User: How can a small helical binder grip a patch of methylmalonyl-CoA epimerase where acidic side chains sit among prolines, aromatic rings and exposed loop backbone?

The target: MAPTQPNASSTANTATFLGNPMEICLVTRDYKRTISGLHALGVGPWRCYTFSPANTTNQTYRGQSSAFTLRVCFAELSPTMVYEVIQPVSGPNIFQEYLDAHGEGVHHIAYDMNGIPFEERVKKFEERGFVMSQGGSWMGKNHFAFFETEERTGTCFETYEFPADWDYPEPEEWFPQAP

The starting binder: MSPAEELAAQFASLSGADANDPLDAMLKQRAKRMMRWYRYRIRNGDSGPDDEEELAFLQRLLDQIERRLRRNAQ

A model of the two together, with the target as the first chain:
């Protein structure tokens, strides 16, 4: 008897250079309210972090150096997908841009790009006319990039890379509690 | 094919000279993400009939990925 999960491809998706989607992100003005609402719908538990200049290096925003601070929360939505909630806290950043222009909503989708090297990921977007809108390296090791894809595709695209020695830090906060 | 079996196939396809730490690190994080999801479902009583077996399979896969990462770091 087949399991109840659909037989979706979680391996390399060679139909597109983007690979598999792995994250959907909501941007909010109030992360506590938002993760509480999603928890009531069965999405959780949530692990919450602060990304700031103290722990996220090489921050860029629209081609310039930046010093943004973000509250970033994650919950497992499925074996292959993460739900993310971001509340911008301070500094120039694309999430505050979104809030200012559109209010709260879905900000981006992240793709694994089949694990190709990070610099190659950036090139693949740039050669197609999509420049990086924001980037940084969480804990100096988790490299992330967002691209100017909104006007031509309807949403922002992201990719990020883990080094071989990456381990997630313990969350600063769990909601409603640690699993 | 389950998501866990697909992940194992991807891990196996990266053997030999093409094994590299960024890809293995990605697979490790995906395995851990899957395990968190199955643990959550089991704890909350929402588990499917195969969730315990999927979790055990993922633990073995994670052990294999970690061994390859350690080998390549030496």
């Amino acid at each position: 008897m087949a399991p109840t999960q659909p037989n979706a491809s979680s391996t390399a998706n060679t139909a597109t250079f983007l690979g598999n989607p792995m994250e959907i992100c909501l941007v909010t003005r109030d992360y506590k309210r938002t993760i509480s609402g999603l928890h009531a719908l069965g999405v959780g538990p949530w692990r919450c972090y602060t990304f700031s200049p103290a722990n996220t290096t090489n921050q860029t925003y629209r081609g310039q150096s930046s010093a943004f601070t973000l509250r970033v929360c994650f919950a497992e939505l499925s074996p292959t997908m993460v739900y993310e909630v971001i509340q911008p806290v301070s500094g120039p950043n694309i999430f505050q841009e979104y809030l200012d222009a559109h209010g709260e909503g879905v900000h981006h989708i992240a793709y694994d790009m089949n694990g190709i090297p990070f610099e190659e990921r950036v090139k693949k977007f740039e050669e197609r006319g999509f420049v990086m809108s924001q980037g940084g390296s969480w804990m100096g090791k988790n490299h992330f990039a967002f691209f100017e894809t909104e006007e031509r595709t309807g949403t922002c695209f992201e990719t990020y890379e883990f080094p071989a020695d990456w381990d997630y830090p313990e969350p600063e906060e769990w909601f409603p509690q640690a699993p | 094919m389950s998501p866990a079996e697909e992940l194992a196939a991807q891990f196996a396809s990266l053997s030999g000279a093409d094994a590299n730490d960024p890809l293995d690190a990605m697979l490790k994080q995906r395995a851990k993400r899957m395990m968190r999801w199955y643990r959550y479902r089991i704890r909350n009583g929402d588990s499917g009939p195969d969730d315990e077996e999927e979790l055990a399979f993922l633990q073995r896969l994670l052990d294999q990925i970690e061994r390859r990462l350690r080998r390549n770091a030496q």

Model: It has to cover the nonpolar surface while finding partners for the polar groups it shields from water. All structures and binding outcomes here are computed predictions, not measurements.

User: Binder Q10, in helix 1, touches target T11, and W37, in helix 2, lies against target E76, S78 and P79. So if I introduce Q10→A and W37→F, does binding go down?

Model: No, predicted binding holds steady, and the starting design remains the parent, the best so far. A10 still touches T11, while F37 keeps the tryptophan's partners and adds target L77. A smaller ring seems sufficient.

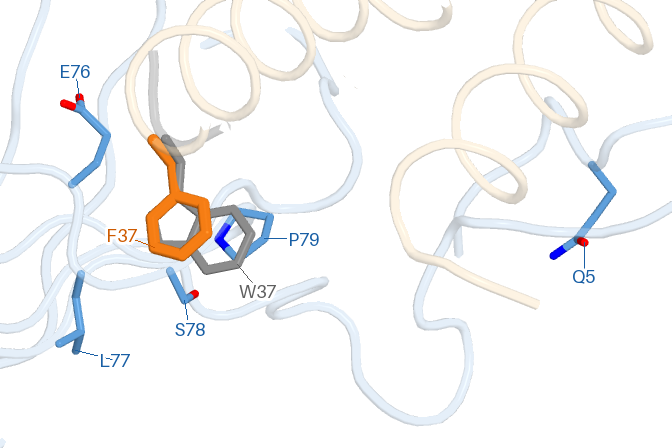
W37→F beside target E76, L77, S78 and P79, with the old side chain gray, the new one orange and target residues blue. In every panel, a dashed line is a polar contact in that particular model; the text follows the consensus of the predictions, so the two can differ.

User: In helix 2, R33 touches target V82 and forms a salt bridge with target E76, while Y38 rests on target P79. Is binding enhanced by R33→E with Y38→R?

Model: No, it is predicted to be diminished, and no reliable bound arrangement emerges. Placing an acid near E76 could cause repulsion, but losing the tyrosine ring may also matter.

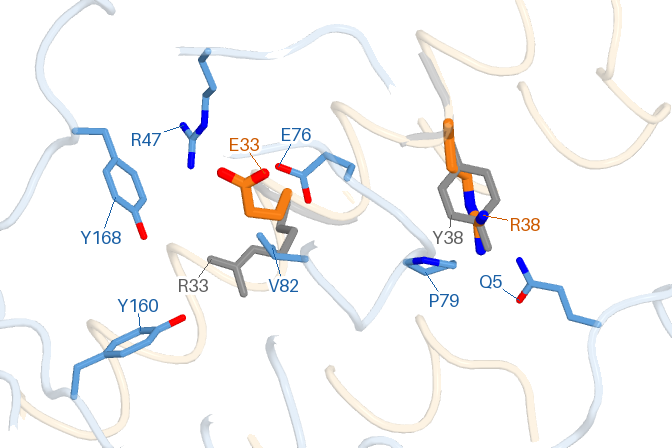
R33→E and Y38→R laid onto the parent's pose, near target E76, P79 and V82.

User: A25, in helix 2, sits against target A164. Does A25→Y retain, exceed or fall short of the parent's binding?

Model: It falls short in the prediction, and the binder's placement becomes uncertain. There may be too little room for a ring so close to the target loop.

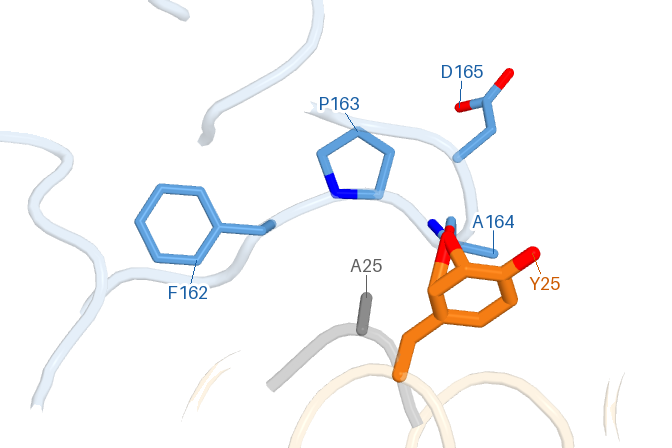
A25→Y beside target F162, P163, A164 and D165.

User: M34, also in helix 2, leans on target P79. With M34→F, is binding tightened or loosened?

Model: Loosened, by the look of the prediction, which offers no dependable complex to inspect. A rigid ring perhaps cannot fit where flexible methionine does.

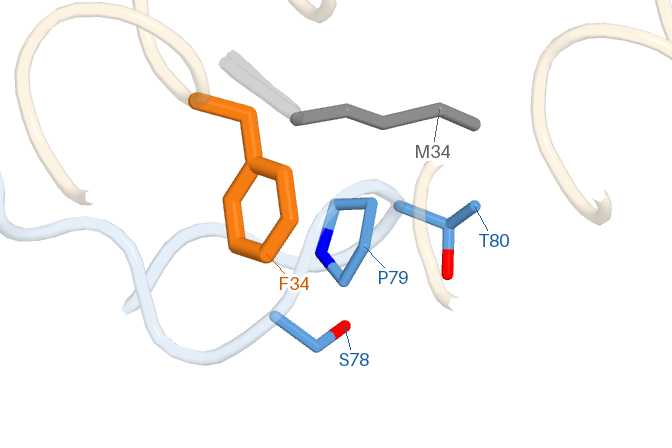
M34→F near target S78, P79 and T80.

User: Farther along helix 2, Y40 covers target G44 and P45. Describe how Y40→L binds compared with the parent.

Model: It is predicted to bind far more tightly and becomes the parent. L40 keeps only P45, but contacts appear elsewhere: binder K28 meets target A164, binder R36 meets target Y168, and binder R33 hydrogen-bonds to the backbone of target M22. The smaller nonpolar side chain probably lets the whole helix settle better.

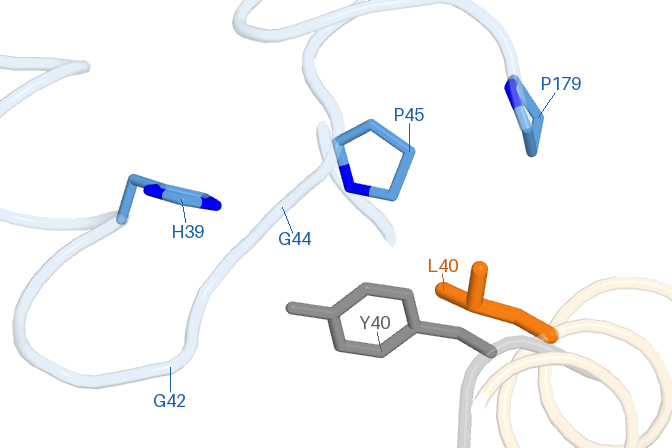
Y40→L near target G44, P45 and P179.

User: R30, in helix 2, forms a salt bridge with target D112. Label R30→K as gain, loss or neutral.

Model: A predicted gain, and it is carried forward. K30 keeps the salt bridge, while binder P3 loses target T80 and binder R33 loses a hydrogen bond to target Y160. These contacts do not explain the improvement.

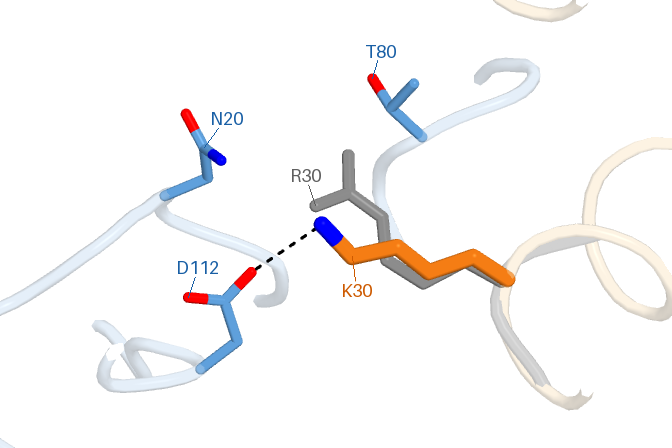
R30→K near target N20, T80 and D112.

User: S47, in a binder loop, has no consistent contact with the target. If I introduce S47→A, does binding go down?

Model: No, computed binding holds steady, so the parent stays. A47 makes no lasting contact either, which likely explains the tolerance.

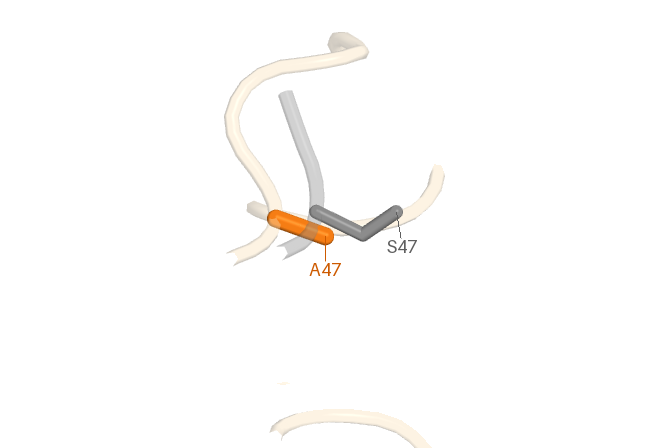
S47→A, with no target residue near enough to be drawn.

User: E6, in helix 1, has no stable target partner in this parent. Is binding enhanced by E6→A?

Model: No, it is essentially unaltered in the prediction, and the change is dropped. A6 touches target T11, and binder R33 regains target Y160 while losing target T80. These shifts apparently amount to little.

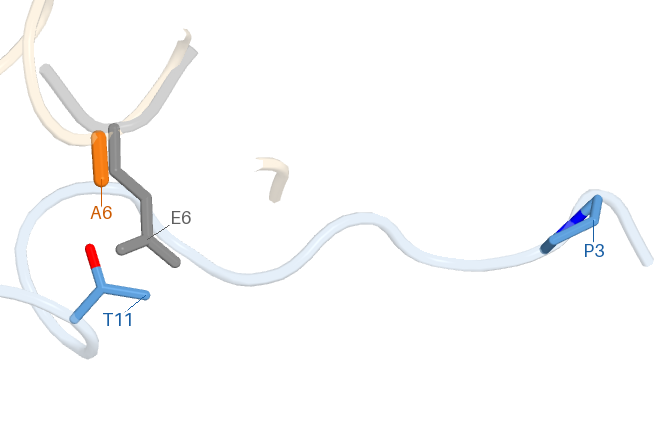
E6→A near target P3 and T11.

User: Neither Q10 in helix 1 nor D21 in helix 2 now holds a steady contact. Determine whether Q10→R with D21→E retains, exceeds or falls short of the parent's binding.

Model: It is predicted to exceed it, and both changes are kept. R10 lies against target T11 and A12 and hydrogen-bonds to the backbone of target N114. E21 only grazes target A164, and binder R33 recovers its bond to target Y160. Arginine's reach is a plausible cause, but this step does not separate the two changes.

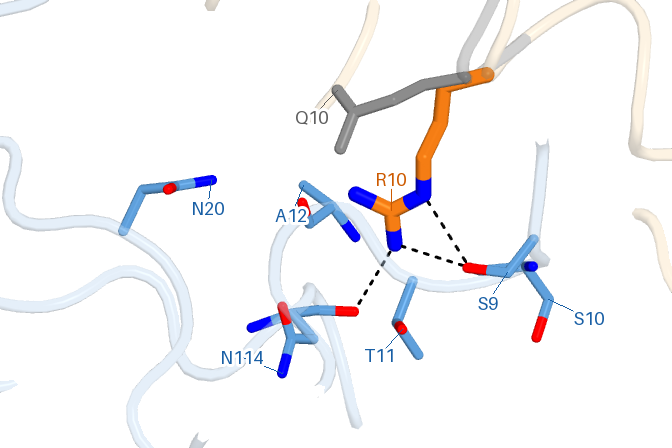
Q10→R near target T11, A12 and N114.

User: Q29, in helix 2, nestles against target F162 and W166 and hydrogen-bonds to the W166 backbone. With Q29→I, is binding tightened or loosened?

Model: Greatly loosened, according to the prediction. I29 still touches both aromatic residues, but its side chain cannot hydrogen-bond, and binder R33 also loses its bond to target Y160. Covering that backbone without offering a polar partner is probably costly.

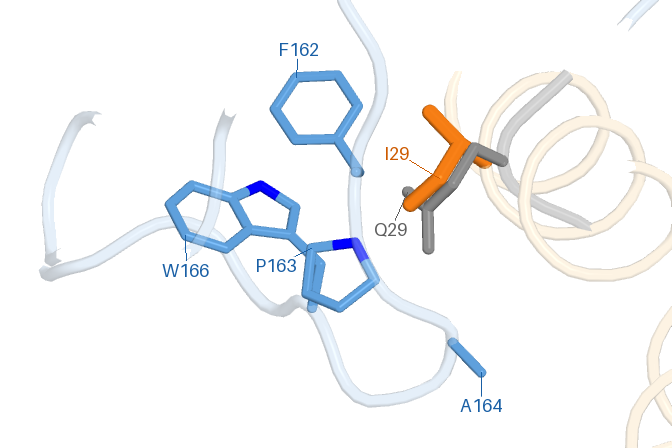
Q29→I beside target F162, P163, A164 and W166.

User: Binder M34 still rests on target P79. How does M34→A bind compared with the parent?

Model: It is modelled to bind about as the parent does, so methionine stays. A34 still reaches P79, suggesting that the longer side chain adds little.

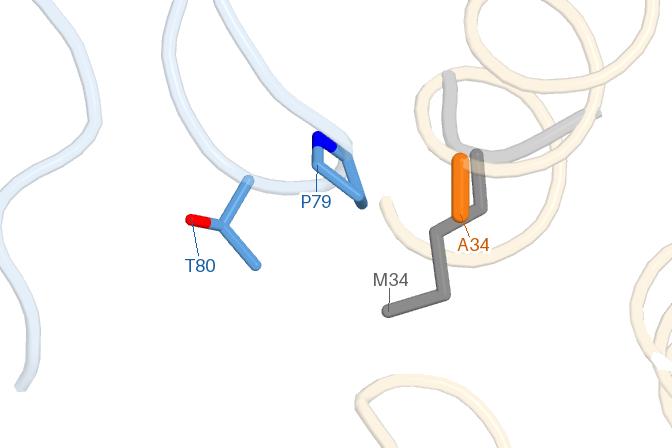
M34→A beside target P79 and T80.

User: At that same contact with target P79, label M34→I as gain, loss or neutral.

Model: A predicted loss. I34 touches P79, but binder W37 loses contact with target E76. Since alanine is tolerated and phenylalanine is not, the trouble may be branched or rigid bulk.

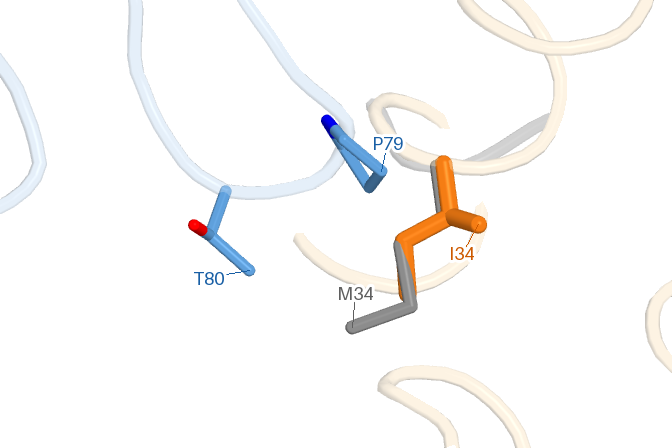
M34→I beside target P79 and T80.

User: A17, in a binder loop, has no regular target contact. If I combine A17→P with M34→A, next to target P79, does binding go down?

Model: No, it is expected to hold steady, and neither change is kept. P17 finds no lasting partner and A34 keeps P79, though binder R10 loses target A12. The loop appears to tolerate stiffening.

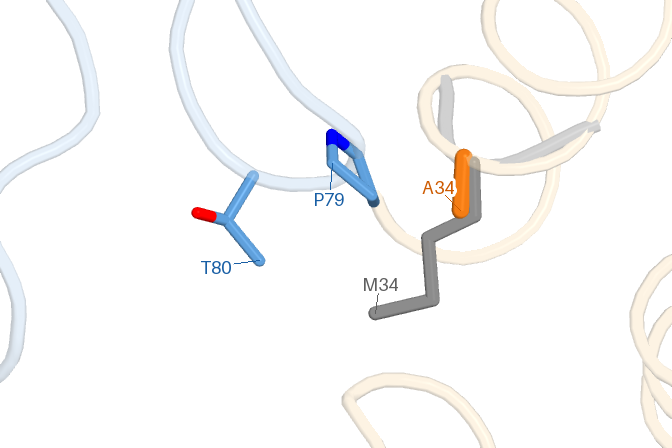
M34→A, made together with A17→P, beside target P79 and T80.

User: Binder W37 spans target E76 through P79. R43, late in helix 2, touches target P179 and hydrogen-bonds to its backbone. Is binding enhanced by W37→F with R43→A?

Model: Yes, predicted binding is enhanced, making this the parent. F37 covers the same stretch, while A43 only brushes P179. Binder L40 now reaches target W174 and P179, and binder Q29 bonds to the backbone of target A164, which binder L69 no longer touches. Trimming both side chains may seat the helix closer. W37→F was neutral alongside Q10→A in an earlier parent, but neither of these changes is tested alone.

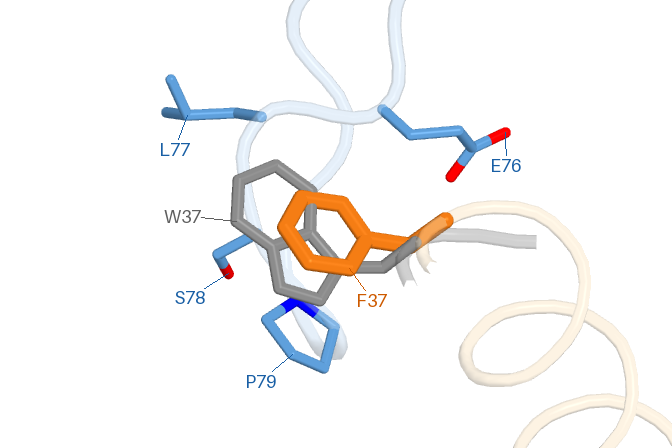
W37→F, made together with R43→A, beside target E76, L77, S78 and P79.

User: Binder F37 now lies along target E76 through P79. Does F37→Y retain, exceed or fall short of the parent's binding?

Model: It retains it in the prediction, so phenylalanine stays. Y37 touches the same residues, and its hydroxyl seems to add nothing.

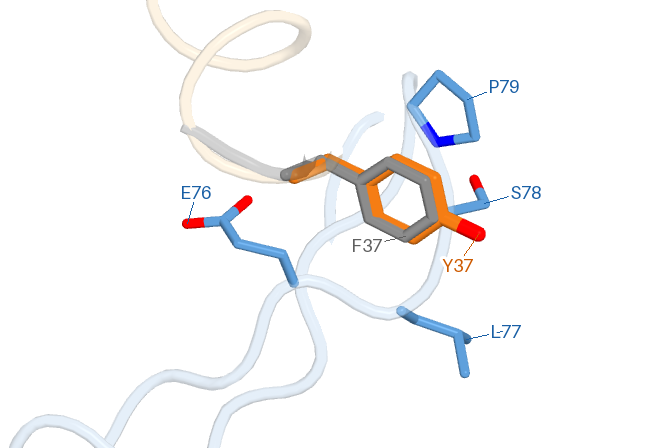
F37→Y beside target E76, L77, S78 and P79.

User: Which design comes out best overall?

Model: The one carrying Q10→R, D21→E, R30→K, W37→F, Y40→L and R43→A. It is predicted to bind far better than the start, with a confidently modelled interface.

Its sequence: MSPAEELAARFASLSGADANEPLDAMLKQKAKRMMRFYRLRIANGDSGPDDEEELAFLQRLLDQIERRLRRNAQ

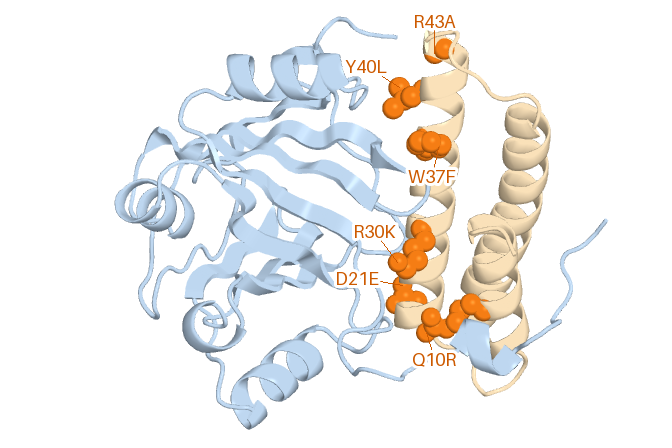
The whole final complex, with the target pale blue, the binder pale orange and side chains that differ from the start as orange spheres.

User: What does this target want from a binder?

Model: The predictions favor an interface carried by helix 2, with positive side chains facing the target's acids: binder K30, K32 and R36 pair with target D112, D167 and E76, respectively. They also favor hydrogen bonds to exposed backbone, from binder Q29 to target P163, A164 and W166, and from binder R33 to target M22. Binder R10 and E21 help as a pair, though neither keeps a steady contact in the final complex.

For packing, they favor binder M26 against target D112, N114 and G115, an aromatic ring at binder position 37 over target E76 through P79, and leucine rather than tyrosine at 40, against target P45, W174 and P179. Alanine at 43 is favored in combination with F37.

On the binder, the predictions argue against a large ring at 25, phenylalanine or isoleucine at 34, an acid at 33 combined with arginine at 38, and above all exchanging the hydrogen-bonding glutamine at 29 for nonpolar isoleucine.